Q: What is the target, and where is its site?

A: It is cilia- and flagella-associated protein 141 from placental mammals, possibly just one domain of it. The site runs mainly along a helical stretch near the N-terminus, mixing hydrophobic and charged side chains. Every structure and binding outcome here is a computed prediction, with no assay behind it.

Q: The target sequence is MSAEKMTKLEENLQRAVALKKTVDRWRNFHIHCMWQTTLDQRRNLFAALRMKDTKEQELALSNKQLLVVRQAALHELFEKEYQQYQQELNQMGKAFYEERL

The starting minibinder, 88 residues long, is MSRAERIKRVTRRILRENIKVFKEFIRNFRRLIRIYRRNIREARAAGGGPEDQKKIAYNKSMIKIVKKPLKSSFESLRESRRLLRDVG

Co-folded model of the target and the binder:
């Protein structure tokens, strides 16, 4: 076995490991860059939502239709809950506990 | 298995994994550069006021910075493929 051949094999391994260490450095840098772009996108989204919310409040404060929209939304919510409640009652009525007993 | 064969096997495994990762980095860093270029286009379309000019300068700086790891990833990919051929 040649010492030169074994030294070459060990050098190639160390070079492969050194290239792998670059992976960790660039992975961390990439994550940082993506986090920064995500943070910017989130700030833009919050700004747009605040503008929409403010505009909706201003339009609604002096308008009778806000009360109608809110009542309609509450009515829709109550209708969904009532339908779900009736569905649960119907399922209990379809349960054949007496037939099993 | 001999020590030499164990070293070769481990070296090949590391290099094959590295090749996959460096290809991914090239794709990801190119994607980042596209994002930064889009941000520049949007800032110019917004009228180019003082805040828009700050966005343009920042995104141009980031493109310059990201080009370094992009070039490094290409060089590392080439070196990994060369080493894999040398190991056999």
């Amino acid at each position: 076995m040649s010492a030169e051949k074994m030294t070459k094999l060990e050098e190639n391994l160390q070079r492969a490991v050194a290239l792998k260490k670059t992976v960790d450095r660039w992975r961390n840098f990439h994550i940082h860059c993506m986090w920064q772009t995500t943070l910017d996108q989130r700030r833009n989204l919050f700004a747009a939502l605040r503008m929409k919310d403010t505009k909706e409040q201003e339009l609604a404060l002096s308008n009778k239709q806000l009360l109608v929209v809110r009542q309609a939304a509450l009515h829709e919510l109550f209708e969904k809950e009532y339908q779900q409640y009736q569905q649960e009652l119907n399922q209990m009525g379809k349960a054949f506990y007496e037939e099993r007993l | 298995m001999s020590r030499a064969e164990r070293i070769k096997r481990v070296t090949r495994r590391i290099l094959r994994e590295n090749i996959k990762v460096f290809k991914e980095f090239i794709r990801n860093f190119r994607r980042l550069i596209r994002i930064y270029r889009r941000n520049i286009r949007e800032a110019r379309a917004a009228g180019g006021g003082p805040e828009d000019q700050k966005k343009i300068a920042y995104n141009k700086s980031m493109i310059k910075i990201v080009k370094k790891p992009l070039k490094s990833s290409f060089e590392s990919l080439r070196e990994s493929r060369r080493l894999l051929r040398d190991v056999g």

How do they meet?

A: The binder's first helix follows the target from Met6 to Met34. Its second helix adds contacts around target Arg15, Leu19, Trp26 and Phe29. Each candidate mutates the working design, meaning the best binder so far.

Q: What does p.Leu83Phe do in the second helix?

A: It ranks worse. Binder Leu83 rests against target Arg15, whereas the mutant cannot be placed reliably. The larger ring may be awkward to fit in this setting.

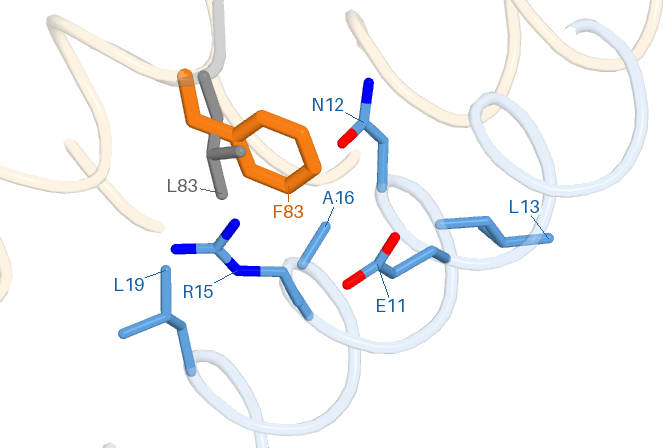
p.Leu83Phe is overlaid on the earlier pose near target Asn12, Arg15 and Ala16, with the old side chain gray, the new orange and target residues blue. Here and below, any dashes link polar atoms that lie close in one sampled model; only those that persist from model to model count as bonds in the text.

Q: And p.Asn18Leu with p.Ser80Arg?

A: Predicted binding is much weaker, and the pose becomes uncertain. Binder Asn18 hydrogen-bonds to the backbone of target Ala16, which a leucine side chain cannot do. Binder Ser80 only grazes target Leu19, and arginine would add bulk and charge. Either could be responsible.

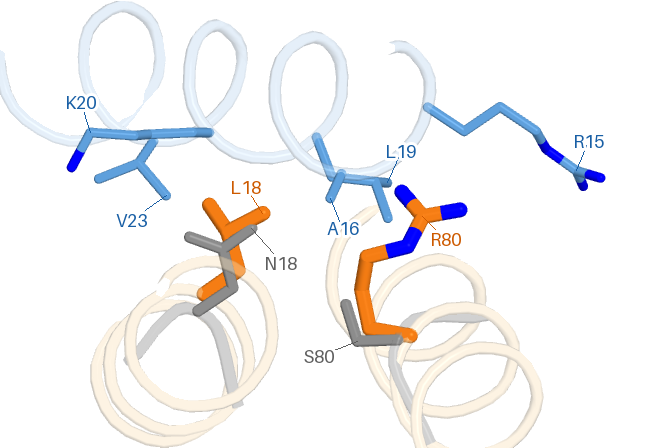
p.Asn18Leu and p.Ser80Arg are overlaid on the earlier pose near target Ala16, Leu19 and Lys20.

Q: What about p.Val87Ile, near the binder's C-terminus?

A: It is predicted to be neutral. Both side chains just brush target Asn12, so the extra carbon seems to find little to do.

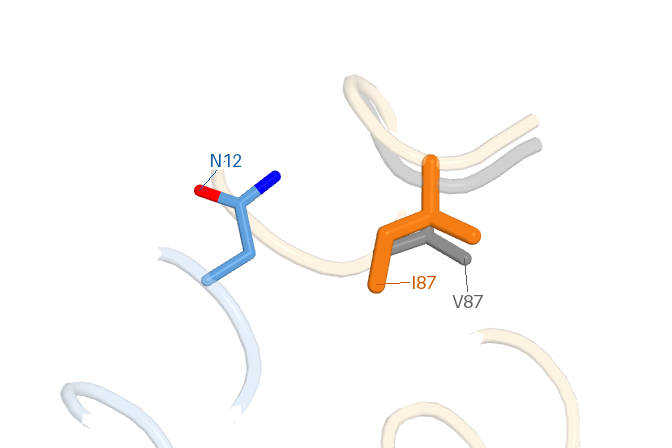
p.Val87Ile is shown beside target Asn12.

Q: How do p.Phe22Tyr and p.Ser72Pro fare?

A: They rank about level with the working design. Binder Phe22 lies against target Leu19 and Val23; tyrosine keeps Val23 and hydrogen-bonds to Thr22 and the Leu19 backbone. Binder Pro72 loses serine's hydrogen bond to target Trp26 but still touches the ring and reaches target Tyr82 and Tyr85. Gains and losses may cancel.

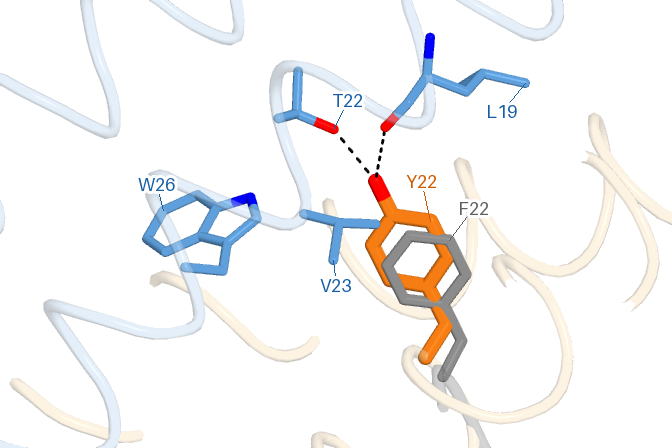
p.Phe22Tyr is shown with target Leu19, Thr22 and Val23.

Q: What happens with p.Ile7Lys and p.Arg82Leu?

A: The pair is predicted to be highly deleterious, leaving no dependable pose. Binder Ile7 nestles against target Leu9 and Leu13, a poor place for a charge. That may outweigh any relief from removing binder Arg82 near the like-charged target Arg15, though the effects are not separated.

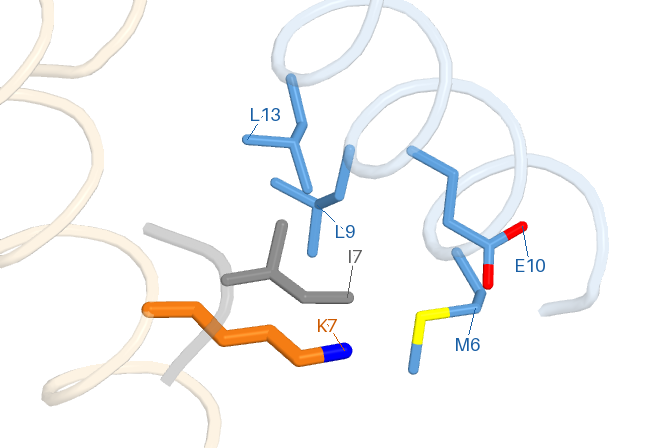
p.Ile7Lys is overlaid on the earlier pose near target Leu9 and Leu13.

Q: And p.Lys8Glu with p.Leu15Tyr, both in the first helix?

A: Predicted affinity is lower, and the binder's placement is unclear. Binder Lys8 leans on target Leu9, and binder Leu15 covers the small target Ala16. A shorter, acidic side chain might lose the first contact, or tyrosine might crowd the second.

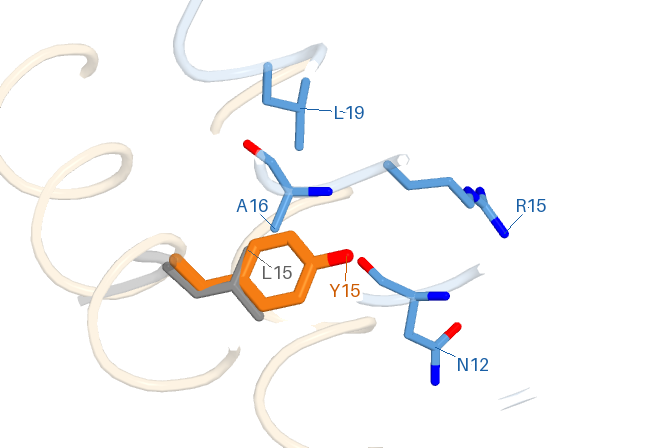
p.Leu15Tyr is overlaid on the earlier pose near target Arg15, Ala16 and Leu19.

Q: What does p.Ser72Gln do?

A: It is predicted to be harmless. Glutamine stays against target Trp26 without serine's hydrogen bond, suggesting that this bond is dispensable.

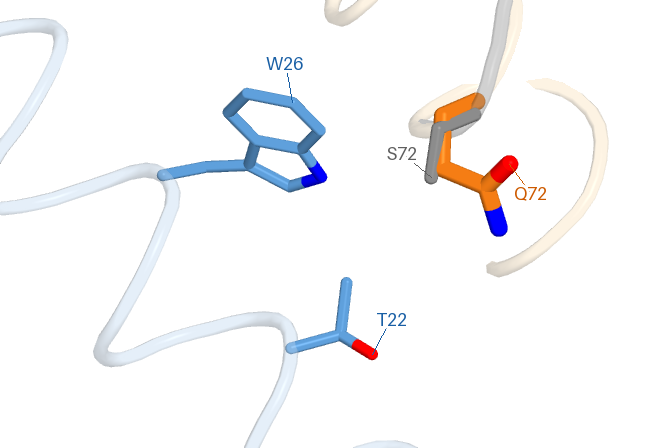
p.Ser72Gln is shown with target Thr22 and Trp26.

Q: How about p.Arg3Tyr with p.Leu83Glu?

A: This candidate ranks worse and has no trustworthy pose. Binder Arg3 touches target Met6 and forms a salt bridge with Glu10, which tyrosine cannot replace. Glutamate at binder position 83 could in principle pair with target Arg15, but gives up leucine's hydrophobic surface. Neither can be blamed alone.

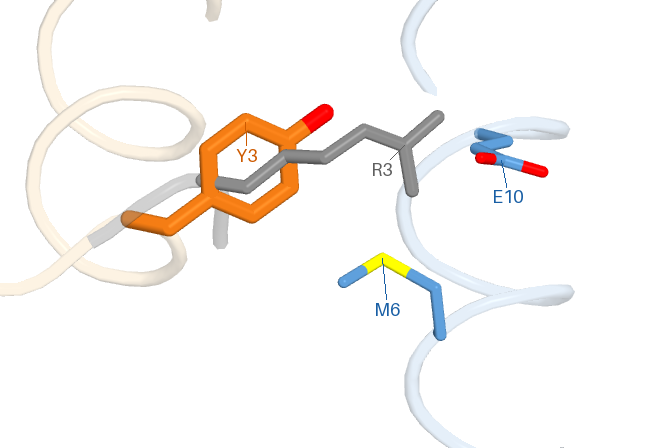
p.Arg3Tyr is overlaid on the earlier pose near target Met6 and Glu10.

Q: And p.Thr11Met with p.Ile35Val?

A: Predicted binding is essentially unchanged. Binder Thr11 touches target Leu13, and the longer methionine also reaches Leu9 and Asn12. Binder position 35 skims target Thr37 either way. Added contact does not necessarily lift a design.

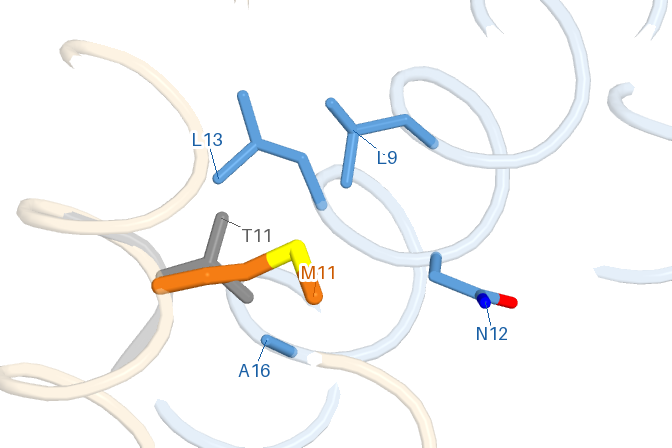
p.Thr11Met is shown with target Leu9, Asn12 and Leu13.

Q: What if p.Leu83Phe comes with p.Phe22Ile?

A: The combination is predicted to be neutral. The pose shifts, and binder Phe83 now contacts target Asn12 and Ala16 as well as Arg15. Binder Ile22 keeps target Val23 but loses Leu19, while binder Asn18 loses its backbone hydrogen bond. Since p.Leu83Phe alone ranks worse, the smaller residue at 22 may allow a pose that accommodates the ring.

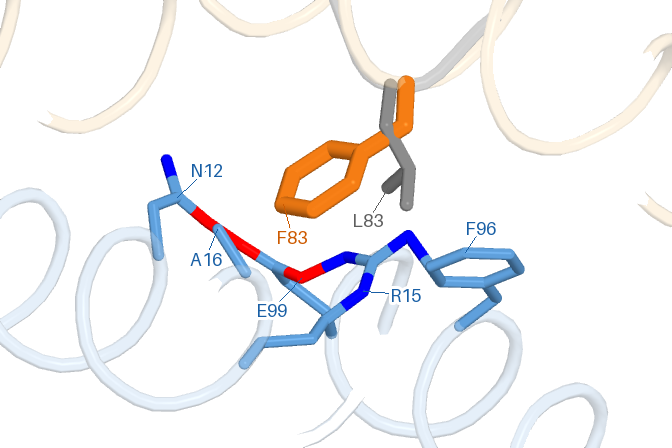
p.Leu83Phe is shown with target Asn12, Arg15 and Ala16.

Q: What comes of p.Phe29Leu and p.Ile65Arg?

A: The ranking hardly moves. Binder Phe29 contacts target Trp26, Phe29 and His30, whereas leucine only grazes His30. Binder Arg65 lies against target Phe29, as isoleucine does. The contacts do not explain why losing so much aromatic packing is tolerated.

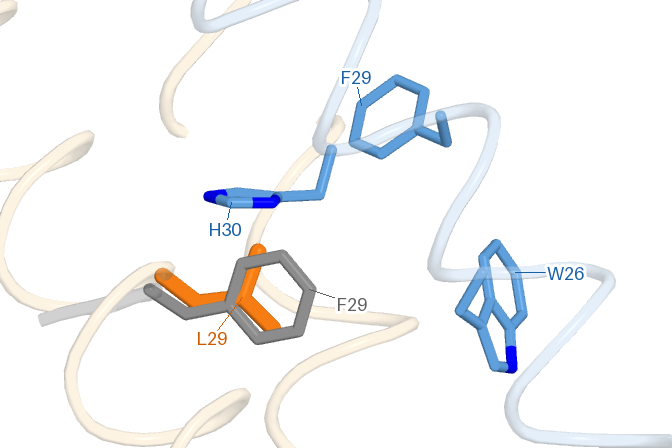
p.Phe29Leu is shown with target Trp26, Phe29 and His30.

Q: And p.Phe74Ile with p.Asp86Glu?

A: Together they are predicted to be beneficial, and this becomes the working design. Binder Asp86 has no stable target contact, but glutamate, one carbon longer, forms a salt bridge with target Arg15. Binder position 74 has no lasting contact before or after, though it could influence how the helices settle. Credit cannot be assigned to either alone.

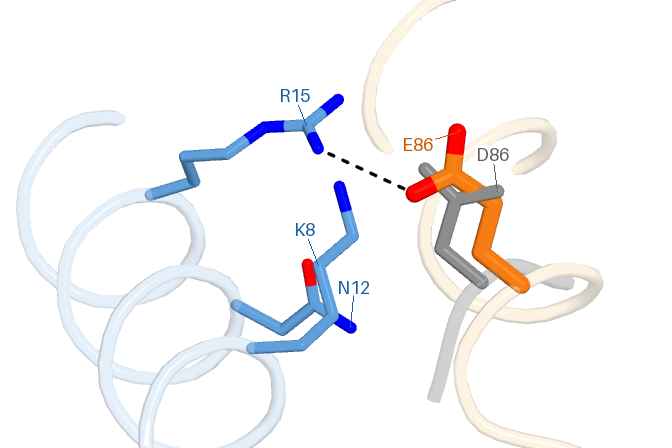
p.Asp86Glu is shown with target Lys8, Asn12 and Arg15.

Q: What does p.Phe25Leu do in the first helix?

A: Predicted affinity is higher, so it is carried forward. Binder Phe25 spans target Val23, Trp26, Arg27 and His30; leucine touches only Trp26 and Arg27. Meanwhile binder Val21 gains target Arg27, binder Phe22 gains Leu19, and binder Phe29 gains Trp26. A smaller hydrophobic side chain seems to let its neighbors sit closer.

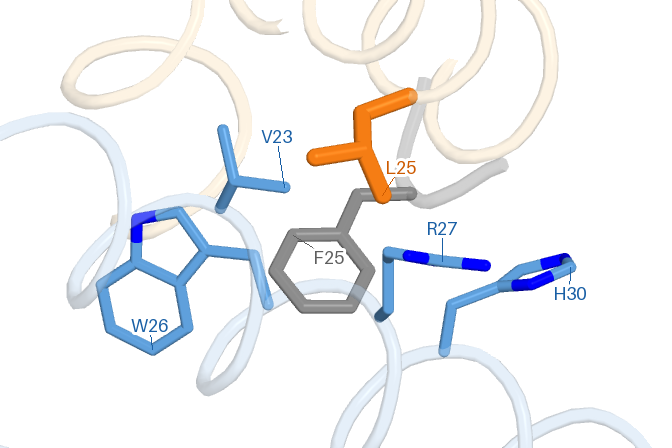
p.Phe25Leu is shown with target Val23, Trp26, Arg27 and His30.

Q: How do p.Lys55Arg and p.Ile65Lys fare?

A: They are predicted to be helpful, and both join the working design. Binder Lys55 has no persistent contact, while arginine's broad guanidinium group can offer several hydrogen-bond donors, and it bonds to target Asn44. Binder Lys65 keeps only a trace of isoleucine's contact with target Phe29. Binder Tyr36 also gains a hydrogen bond to target Thr37, and binder Tyr58 meets Asp40. The extended interface may explain the pair's benefit.

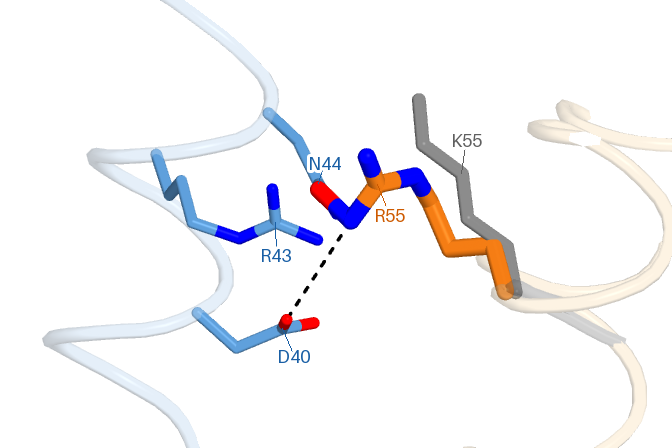
p.Lys55Arg is shown with target Asp40, Arg43 and Asn44.

Q: What about p.Leu25Gln with p.Pro69Ile?

A: This candidate ranks far worse. Binder Gln25 hydrogen-bonds to the backbone of target Val23 and keeps Trp26, but loses leucine's contact with Arg27, as does binder Val21. Binder Ile69 touches target Trp26 and Phe29 just as proline does. A polar amide may suit this patch poorly, or replacing proline may reshape the second helix.

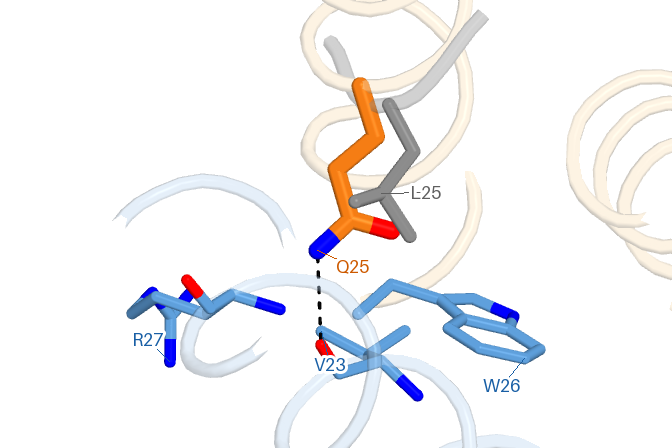
p.Leu25Gln is shown with target Val23, Trp26 and Arg27.

Q: And p.Ser73Phe?

A: It is predicted to be harmful. Binder Ser73 scarcely reaches target Trp26, and phenylalanine presses against it. Although some contacts appear elsewhere, binder Asn18 loses target Val23, binder Phe22 loses Thr22, and binder Tyr36 loses its hydrogen bond to Thr37. The ring may nudge the first helix out of place.

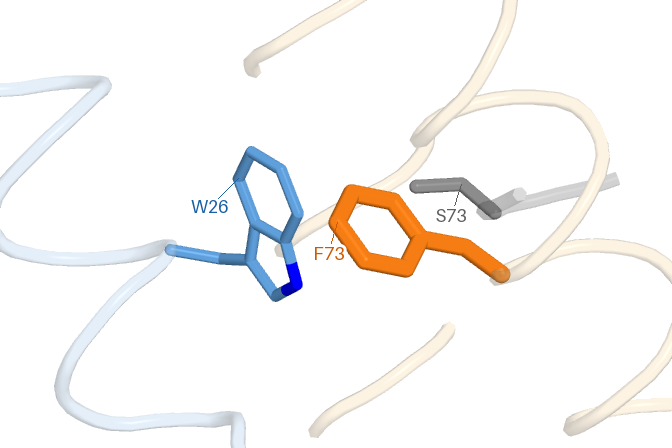
p.Ser73Phe is shown beside target Trp26.

Q: What follows from p.Ile14Val and p.Tyr58Asn?

A: Predicted affinity stays about the same. Binder Val14 keeps target Ala16 but loses isoleucine's reach to Leu89. Binder Asn58 gives up tyrosine's contact with target Asp40 and just skims Arg43. Binder Asn39 and Arg55 pick up Asp40 instead, perhaps compensating.

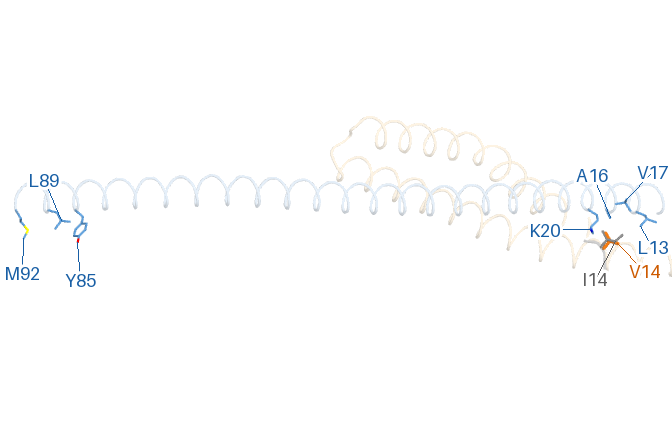
p.Ile14Val is shown with target Ala16, Lys20 and Leu89.

Q: What does p.Glu86His do?

A: It is predicted to be neutral. Histidine loses the salt bridge to target Arg15 and makes no regular contact in its place. That casts doubt on the bridge as the reason p.Phe74Ile with p.Asp86Glu ranks better.

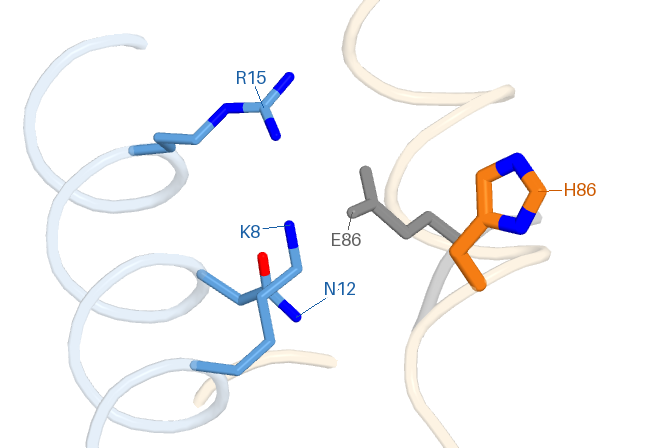
p.Glu86His is shown with target Lys8, Asn12 and Arg15.

Q: And p.Arg6His, near the binder's N-terminus?

A: The mutation is predicted to be harmless. Neither side chain holds a consistent target contact, which probably explains the tolerance.

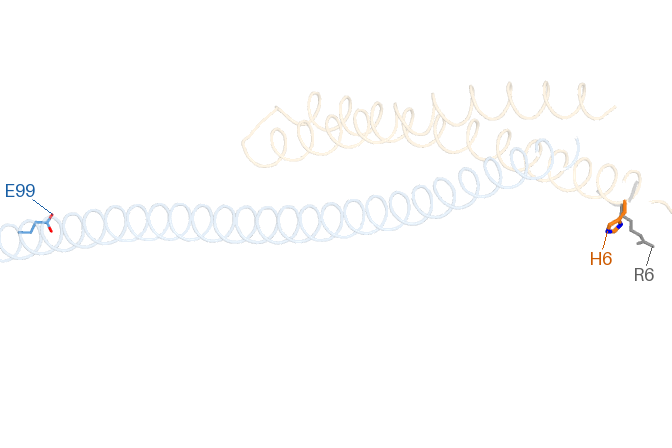
p.Arg6His is shown with target Glu99.

Q: Which design is best overall?

A: The one carrying p.Phe25Leu, p.Lys55Arg, p.Ile65Lys, p.Phe74Ile and p.Asp86Glu. It ranks far better than the start, and its interface is predicted with confidence.

Its sequence is MSRAERIKRVTRRILRENIKVFKELIRNFRRLIRIYRRNIREARAAGGGPEDQKRIAYNKSMIKKVKKPLKSSIESLRESRRLLREVG

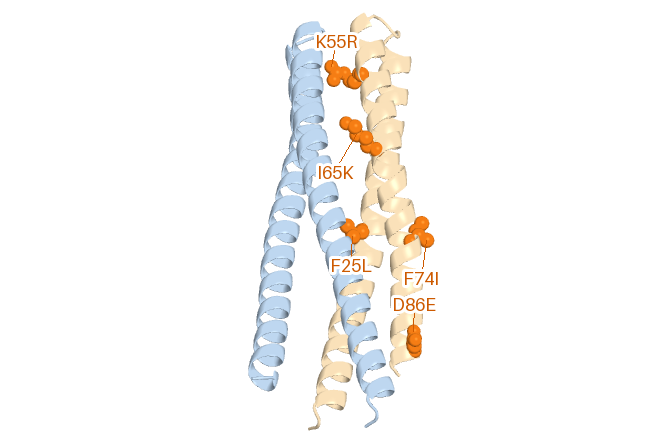
The final complex has the target in pale blue, the binder in pale orange and side chains that differ from the start as orange spheres.

Q: What does this target want from a binder?

A: The predictions favor a long hydrophobic stripe with polar contacts at its ends. Binder Ile7, Leu15 and Phe22 cover target Leu9, Leu13, Ala16 and Val23, with binder Asn18 bonding to the Ala16 backbone. Against target Trp26 and Arg27, leucine at binder position 25 is preferred to phenylalanine, the only gain traced to a single mutation. Binder Pro69 adds contact with target Trp26 and Phe29.

At one end, binder Arg3 pairs with target Glu10, while binder Glu79 and Leu83 flank target Arg15, joined by the replaceable Glu86. At the other, binder Arg55 hydrogen-bonds to target Asn44.

The predictions argue against phenylalanine at binder position 73, or on its own at 83. Less certainly, because these come from paired mutations, they discourage charge at 7, extra bulk at 15, a polar residue at 25, and replacing binder Arg3, Asn18 or Pro69. Overall, they reward side chains that fit alongside their neighbors more than those that simply touch more of the target.